Q: The target is phosphoribosyl-AMP cyclohydrolase from Verminephrobacter eiseniae: MDWLDDVKWDAQGLVPVIAQEQGTGDVLMLAWMNREALRQTAALGRAVYFSRSRGKLWFKGEDSGHAQTVHEIRLDCDRDVLLLRVTQQGHQPGIACHTGRHSCFFSRLGDGAWQAVDAVLKDPRAIYG

The starting antibody Fv is: VH: QVQLQESGPGLVKPSETLSLTCTVSGFTDSFMFFHWVRQAPGKGLEWLGVIDDDGSTEYNTPFTSRLTISVDTSKNQFSLKLSSVTAADTAVYYCARNSFPPIDHWGQGTLVTVSS VL: EIVLTQSPDFQSVTPKEKVTITCRASQSIFMFLHWYQQKPDQSPKLLIKHVSELQSGIPSRFSGSGSGTDFTLTINSLEAEDAATYYCQQQNQFPLTFGQGTKLEIK

Computed backbone of the complex, before any changes:
Amino acid sequence: MDWLDDVKWDAQGLVPVIAQEQGTGDVLMLAWMNREALRQTAALGRAVYFSRSRGKLWFKGEDSGHAQTVHEIRLDCDRDVLLLRVTQQGHQPGIACHTGRHSCFFSRLGDGAWQAVDAVLKDPRAIYG
Amino acid sequence: QVQLQESGPGLVKPSETLSLTCTVSGFTDSFMFFHWVRQAPGKGLEWLGVIDDDGSTEYNTPFTSRLTISVDTSKNQFSLKLSSVTAADTAVYYCARNSFPPIDHWGQGTLVTVSS
Amino acid sequence: EIVLTQSPDFQSVTPKEKVTITCRASQSIFMFLHWYQQKPDQSPKLLIKHVSELQSGIPSRFSGSGSGTDFTLTINSLEAEDAATYYCQQQNQFPLTFGQGTKLEIK
């Protein structure tokens, strides 16, 4: 039985994936994997996601240099969510978000609105420009 | 303690198939990557390919038409077949493994000579 | 395919010297670079993973640095037992590739 078959892939052949920073426990981002993305992630020890908007594999950091070293892959109790323990490369402290922030979860609900509460650590134009 | 041991013929005639087996012992982890790496006399290391314990493979580009790596989990063995060999395939062949990268255990290597 | 080019190919070294070996990748491999040591007639041995993470049991005189395309293995205060061939290896993408090797010999 293929260990990839133990994952409960959704109707599009995808599974959501949480990237969590090794050591701090910070949740950096949510992304998606198809079967090949997960296979490559395990085999290379680097995060490979599936880009739903591009319809192809996304080797995290391939454009920015902000790649992710994978130390551990976990499957949740319902087998429909993955957790990666990662080291975020490219900057110190790590920048996982295309906005130049540490985490993609930078908006906080308060006062009836979503408010950005985390700093931009590096101008995205300097990362992607 | 993980141990890997290569076995197979040390001499293979040109145009024939080189066939090696690696026996793995000393652990029971079910999630593993098994590699073949070779080293021609006096030369550097050349990665040939990898197989996981589910049989999924990646091969180095020059070998995709000649190389087959397979696994027999019931025997704790994985194997290499390289067809249509020439003198250029003379090398020490290593089997190697990792759970997560990189390769962290190597066999002792076995010399295979391709000669008429 | 990612080509790794090491420098120098060969170096004759004196004990207690600091030794530097470089590895250059043909394209960025970020931090997915590992170092192996191979003593004569022995199998390779993992020294350093992910550029700078020293493998358990490896002496602290070994260190690694770099990112992107340029990487360095450093041996501080070389010992006679460090005479070996050293290989860098990338795990950024398949196929996996090794550098051509750097041989260190004792003067």
């Amino acid at each position: 039985m293929d260990w990839l078959d133990d994952v409960k892939w959704d109707a599009q052949g995808l599974v959501p994936v949480i990237a969590q920073e090794q050591g701090t426990g910070d949740v950096l981002m949510l992304a998606w994997m198809n079967r090949e993305a997960l296979r490559q992630t395990a085999a290379l020890g680097r995060a490979v996601y599936f880009s739903r908007s591009r319809g192809k594999l996304w080797f995290k950091g391939e454009d920015s240099g902000h790649a992710q070293t994978v130390h551990e892959i976990r499957l949740d109790c319902d087998r429909d969510v993955l957790l990666l323990r990662v080291t975020q490369q490219g900057h110190q402290p790590g920048i996982a978000c295309h906005t130049g922030r540490h985490s993609c979860f930078f908006s906080r609900l308060g006062d009836g609105a979503w408010q950005a509460v985390d700093a931009v650590l590096k101008d995205p134009r300097a990362i992607y420009g | 303690q993980v141990q890997l041991q290569e076995s197979g013929p040390g001499l293979v005639k040109p145009s024939e198939t080189l066939s090696l087996t690696c026996t793995v012992s000393g652990f029971t982890d079910s999630f593993m990557f098994f590699h073949w790496v070779r080293q021609a006399p006096g030369k550097g290391l050349e990665w040939l390919g990898v197989i996981d314990d589910d049989g999924s493979t990646e091969y180095n580009t020059p070998f995709t038409s000649r190389l087959t790596i397979s696994v027999d989990t019931s025997k704790n063995q994985f194997s290499l077949k390289l067809s249509s060999v020439t003198a250029a395939d003379t090398a020490v062949y290593y089997c190697a493994r990792n759970s997560f990268p990189p390769i962290d255990h190597w066999g002792q290597g076995t010399l295979v000579t391709v000669s008429s | 395919e990612i080509v790794l080019t090491q420098s120098p190919d060969f170096q004759s070294v004196t004990p207690k010297e600091k030794v530097t070996i470089t590895c250059r990748a043909s394209q960025s491999i970020f931090m997915f670079l590992h170092w192996y040591q191979q003593k004569p007639d022995q199998s390779p041995k993992l020294l350093i993973k992910h550029v700078s993470e020293l493998q358990s049991g490896i002496p602290s005189r070994f260190s690694g640095s770099g990112s992107g395309t340029d990487f360095t293995l450093t041996i501080n205060s070389l010992e006679a037992e460090d005479a070996a061939t050293y290989y860098c290896q990338q795990q950024n993408q398949f196929p996996l590739t090794f550098g051509q090797g750097t041989k260190l010999e004792i003067k």

All structures and binding effects here are computational predictions, not experimental measurements.

With each chain numbered sequentially, what does light-chain F30Y+F32T do in the first round?

A: It ranks worse, so the starting design remains the baseline. Light-chain F32, in CDR-L1, lies against target R46, A67, Q68, T69 and Q89, whereas threonine only grazes L44, G45 and T69. Tyrosine at light-chain 30 keeps target G65 and A67 but trades R46 for Q89. Losing the broad face of the F32 ring is the likely cost, though the edits are not separated.

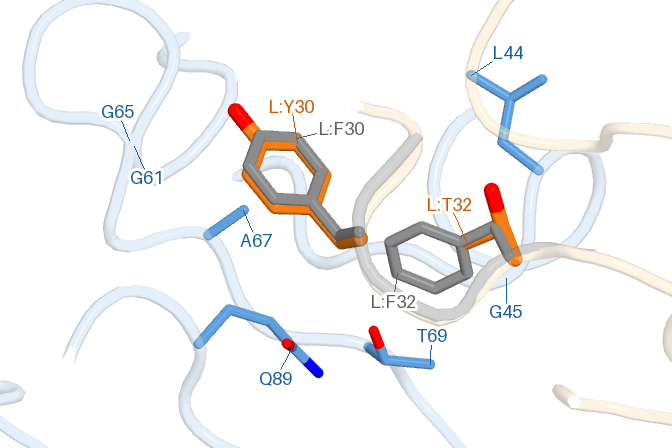
Light-chain F30Y+F32T near target G65, A67, T69 and Q89, with old side chains in gray overlaid on the new pose, new ones in orange and target residues in blue. Each close-up shows one of several predicted models, with close polar atoms joined by dashes; some don't hold up in repeat predictions, and the text doesn't count them.

Q: What about heavy-chain P102L with light-chain N92S?

A: This pair ranks better and becomes the baseline. Neither proline nor leucine at heavy-chain 102, in CDR-H3, steadily touches the target. In CDR-L3, serine keeps the hydrogen bonds that asparagine makes to target R46, including one from the binder's backbone.

The new contacts lie elsewhere: heavy-chain S56 meets target R39, heavy-chain E58 hydrogen-bonds to Q40, and heavy-chain N98 bonds to the backbone of A43. Replacing a rigid proline or shortening the light-chain side chain may let the loops settle differently.

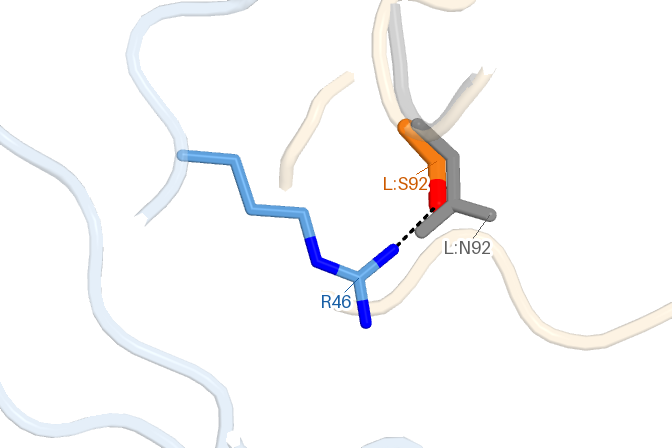
Light-chain N92S beside target R46.

Q: How does heavy-chain F33L with light-chain F32D+H50E+F94V fare?

A: It ranks far worse and is dropped. In the baseline, heavy-chain F33 covers target A42 and A43, light-chain F94 covers Q40, A43 and L44, and light-chain F32 and H50 both rest on T69. The variant cannot be placed reliably on the target, so its contacts are unknown. Removing so many rings while putting acids on a packed surface, where they must shed water, plausibly undermines the fit.

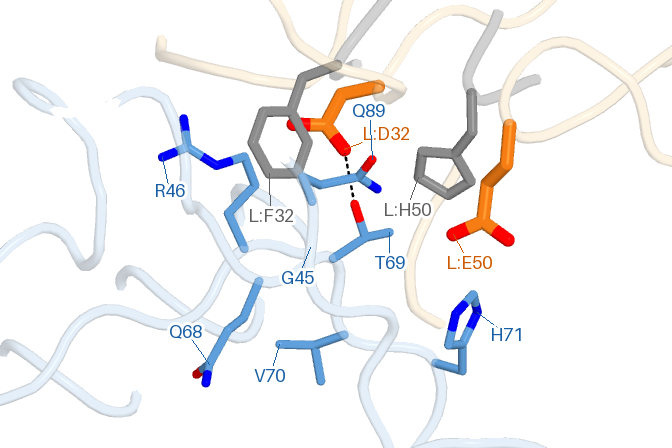
Light-chain F32D+H50E with target R46, Q68, T69 and Q89.

Q: And heavy-chain F31L+D53G with light-chain F30N+S92N?

A: The ranking is about the same, and the baseline stays. Leucine at heavy-chain 31, in CDR-H1, still touches target W3, and heavy-chain D53 has only glancing contacts to lose. Asparagine at light-chain 30 keeps target A67 but gives up R46 and G65, while light-chain 92 bonds to R46 either way. These positions appear fairly tolerant.

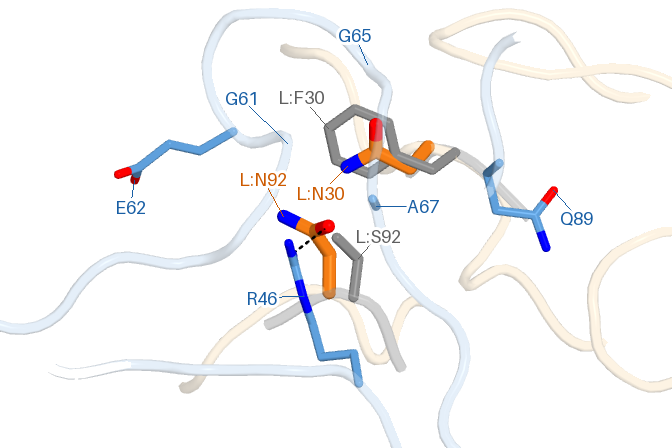
Light-chain F30N+S92N near target R46, G65 and A67.

Q: What comes of heavy-chain S56Y with light-chain F32L+Q91M+F94L?

A: That design ranks worse and is not kept. Tyrosine at heavy-chain 56 adds hydrogen bonds to target E36 and Q40, but the light chain gives up a lot. Its L32 retains only target R46, and its L94 only L44. Methionine at light-chain 91 still touches target L44 but lacks the amide that bonds to the backbone of A43 and L44. Hydrophobic character alone seems a poor substitute for broad rings and a well-placed polar group.

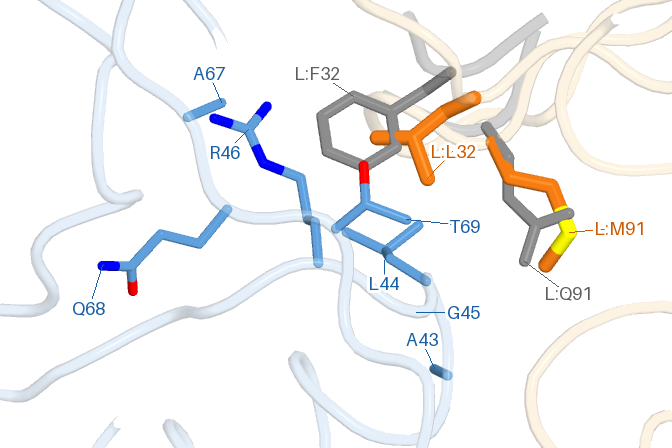
Light-chain F32L+Q91M with target A43, L44, R46 and T69.

Q: What if the edits are just heavy-chain F31L and light-chain F30N?

A: The design ranks about level with the baseline, which stands. Heavy-chain L31 now only brushes target W3 and A42, while heavy-chain F33 picks up W3. Light-chain N30 again holds only target A67. Both rings therefore look dispensable, even though both touch the target.

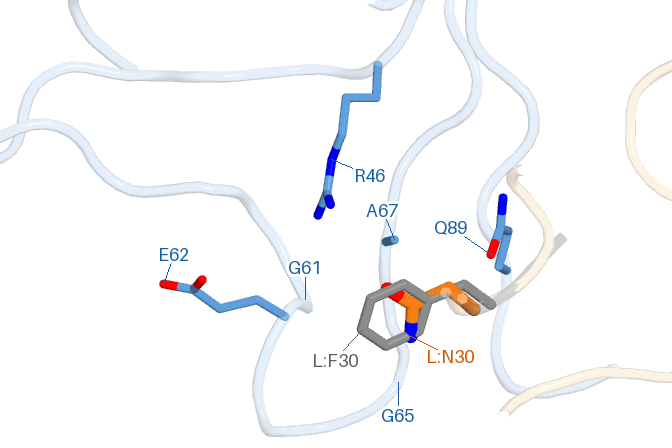
Light-chain F30N beside target R46, G65 and A67.

Q: How about heavy-chain F33D+D54R with light-chain H50R+S92W?

A: It ranks far worse, so none of it carries forward. The new contacts look attractive: heavy-chain R54 forms salt bridges with target D2 and D5, light-chain R50 hydrogen-bonds to H71 and the backbone of G45 and V70, and light-chain W92 spreads over R46, G61, E62 and A67.

However, heavy-chain R54 also sits near the positive target R35, formerly a salt-bridge partner. Heavy-chain D33 loses target A42 and puts a charge against the nonpolar A43. Either could outweigh the gains, although no single edit can be blamed.

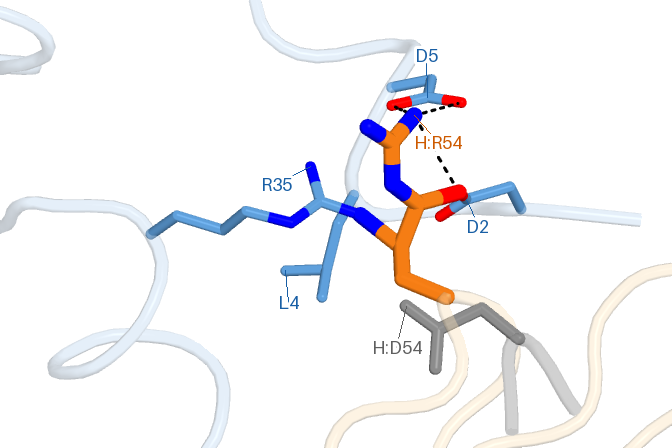
Heavy-chain D54R among target D2, L4, D5 and R35.

Q: Where does heavy-chain F100L with light-chain F30N land?

A: It ranks worse, leaving the baseline in place. Leucine at heavy-chain 100, in CDR-H3, keeps target A42, V70, H71 and I73 and adds E72, so its own contacts do not explain the drop. Light-chain N30 keeps only target A67, as in rounds that rank level. One possible cause is a small loop shift, since heavy-chain N98 loses its bond to the backbone of target A43.

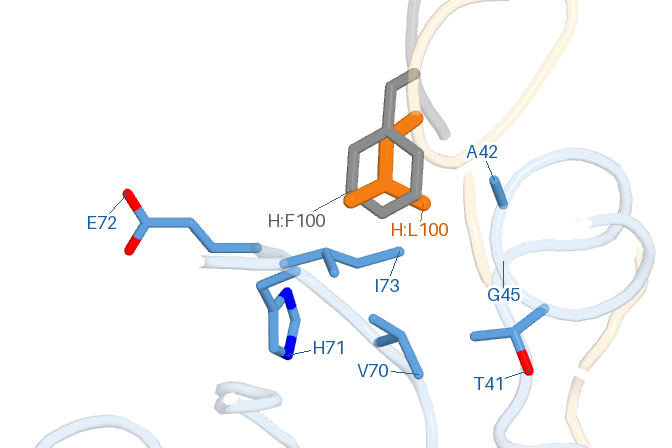
Heavy-chain F100L against target A42, V70, H71, E72 and I73.

Q: And heavy-chain D54G+S56N+F100L with light-chain F30N?

A: This combination ranks better, and all four edits enter the baseline. It differs from the previous round only by heavy-chain D54G+S56N in CDR-H2, so that pair makes the difference here.

Glycine removes an acid lying close to target D2, at the price of a salt bridge with R35. Heavy-chain N56 hydrogen-bonds to D2 while still touching R39, and heavy-chain D52 gains packing and a hydrogen bond with target W3. Exchanging charge repulsion for a neutral hydrogen-bond partner is a reasonable explanation. Meanwhile, heavy-chain L100 contacts target A42, H71 and E72, and light-chain N30 contacts A67.

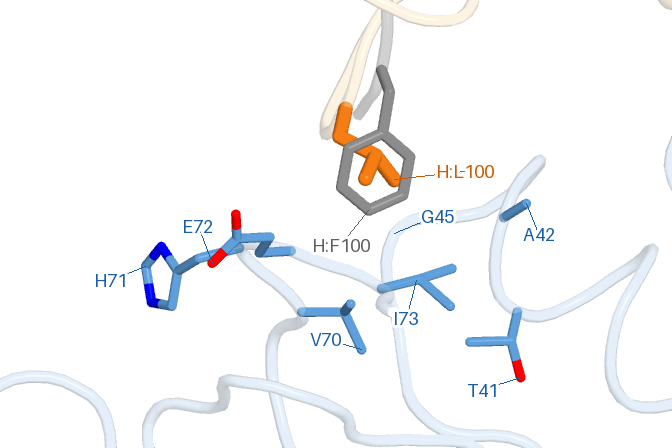
Heavy-chain F100L near target A42, H71 and E72.

Q: What does heavy-chain F33W+L100S do?

A: It leaves the ranking essentially unchanged and is not adopted. Tryptophan at heavy-chain 33 covers target A42 and A43 just as phenylalanine does. Serine at heavy-chain 100 loses A42, H71 and E72 and finds no stable replacement. That suggests position 100 contributes little in this baseline, unless the tryptophan offsets the loss.

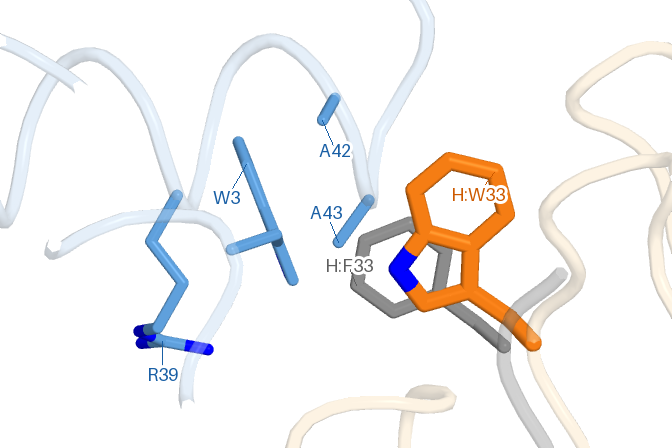
Heavy-chain F33W with target W3, R39, A42 and A43.

Q: What happens with heavy-chain D52M+N56F+L100V and light-chain Q93L?

A: The result ranks far worse and is discarded. Heavy-chain M52 and F56 still lie against the target around W3, D2 and R39, but the hydrogen bonds to W3 and D2 are gone. Heavy-chain V100 touches target A42 and V70, and light-chain L93 reaches F59. Given the apparent tolerance at heavy-chain 100, the likelier problem is replacing the polar CDR-H2 partners with greasy side chains beside charged target residues.

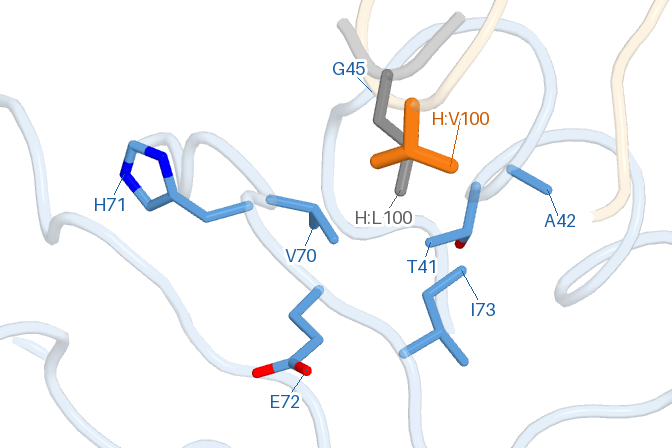
Heavy-chain L100V near target A42, V70 and H71.

Q: How does heavy-chain T28S+F31L+G54A with light-chain N30G compare?

A: There is no real change in rank, so the baseline holds. Heavy-chain 28 has no lasting contact with either side chain, heavy-chain L31 keeps target W3, and heavy-chain A54 touches D2 without bringing back a charge. Light-chain G30 loses target A67 and only skims Q89. Small, neutral residues seem acceptable at these sites in this combination.

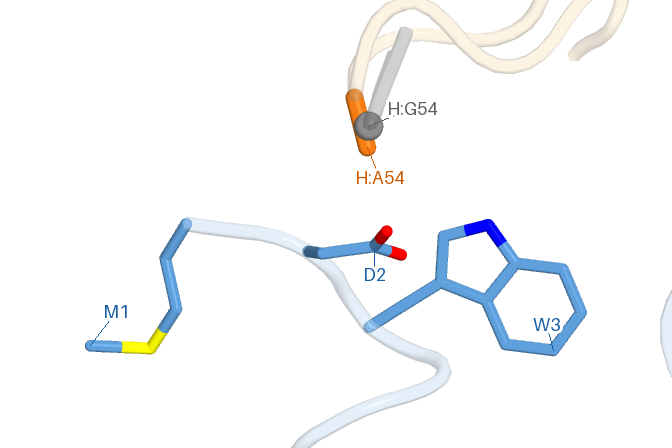
Heavy-chain G54A beside target M1, D2 and W3.

Q: What about heavy-chain L100F with light-chain Q91N?

A: It ranks about the same and is set aside. The restored phenylalanine regains target V70 and I73 while leaving E72. The shorter amide at light-chain 91 still bonds to the backbone of target L44, but loses its packing there and its bond to A43. Heavy-chain N98 bonds to that A43 backbone instead, so gains and losses may cancel.

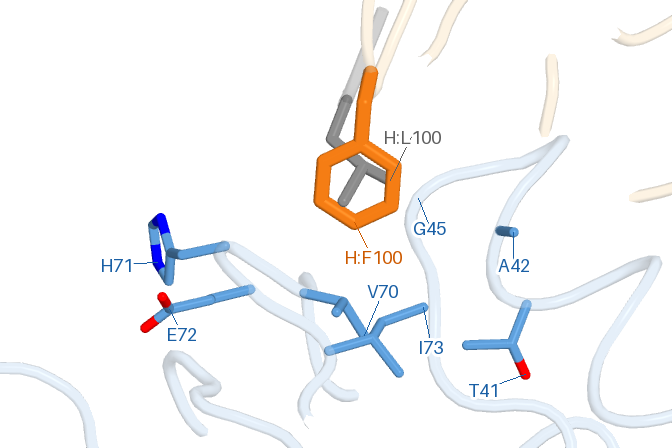
Heavy-chain L100F against target A42, V70, H71 and I73.

Q: And heavy-chain F31L+S99R?

A: This ranks slightly better and becomes the baseline. Leucine preserves the contact with target W3, and heavy-chain 99 has no steady target contact as either serine or arginine. Elsewhere, heavy-chain P101 gains target T69, light-chain F32 gains Q68, and the backbone of light-chain M31 bonds to Q89, while light-chain Q91 loses its bond to L44. The small benefit may be indirect, as the edited residues' contacts do not account for it.

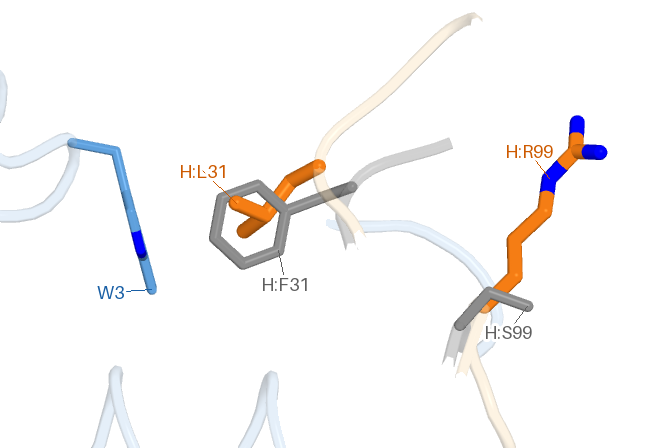
Heavy-chain F31L+S99R with target W3.

Q: How does light-chain N30G+Q91N fare?

A: It ranks worse, and the baseline is retained. Light-chain N30 here touches target A67 and hydrogen-bonds to the backbone of G61, and glycine loses both. Light-chain N91 bonds to the backbone of target L44 but gives up packing there and the bond to A43. Each edit appears in an earlier round that ranks level, so their costs may add up or depend on the surrounding sequence.

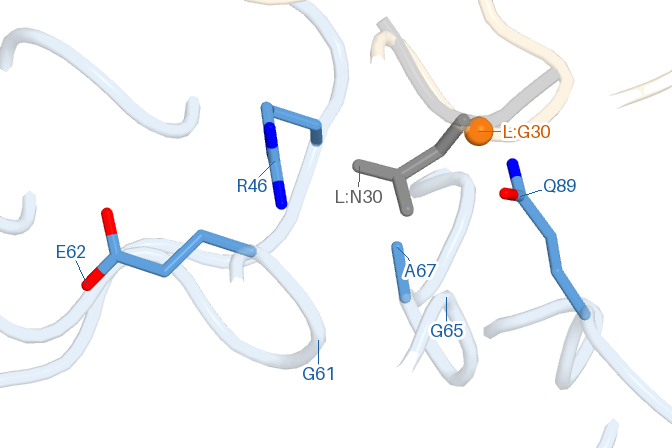
Light-chain N30G near target G61, A67 and Q89.

Q: Which design is best overall?

A: It is the one carrying heavy-chain F31L+D54G+S56N+S99R+F100L+P102L and light-chain F30N+N92S: VH: QVQLQESGPGLVKPSETLSLTCTVSGFTDSLMFFHWVRQAPGKGLEWLGVIDDGGNTEYNTPFTSRLTISVDTSKNQFSLKLSSVTAADTAVYYCARNRLPLIDHWGQGTLVTVSS VL: EIVLTQSPDFQSVTPKEKVTITCRASQSINMFLHWYQQKPDQSPKLLIKHVSELQSGIPSRFSGSGSGTDFTLTINSLEAEDAATYYCQQQSQFPLTFGQGTKLEIK

It ranks far better than the start, and its interface is predicted with confidence.

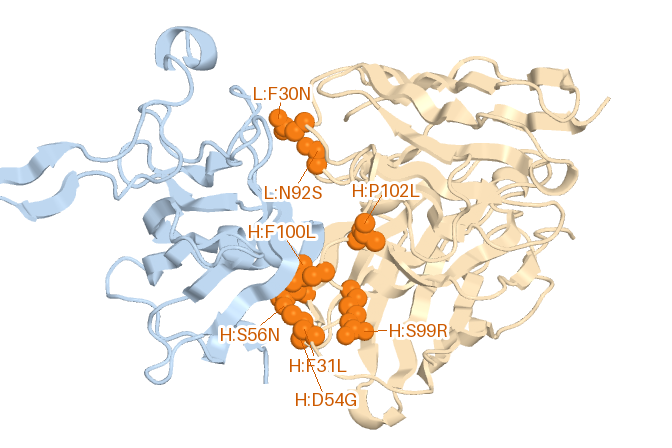
The whole final complex, with the target in pale blue, the binder in pale orange and side chains that differ from the start as orange spheres.

Q: What does this target want from a binder?

A: The predictions favor aromatic rings at light-chain 32, over target R46, A67 to T69 and Q89, and at heavy-chain 33 and light-chain 94, on the helix around target A43. They also favor polar partners: light-chain Q91 for the A43 backbone, serine or asparagine at light-chain 92 for R46, heavy-chain D52 for W3, and heavy-chain N56 for D2, with a small neutral residue at heavy-chain 54. Heavy-chain 31 and 100 and light-chain 30 are more flexible, depending on their neighbors.

Because the edits come in groups, these preferences are inferences. They argue against shrinking or charging the key rings, putting an acid at heavy-chain 54 beside target D2, and trading the hydrogen bonds to D2 and W3 for hydrophobic bulk, even when that adds contacts.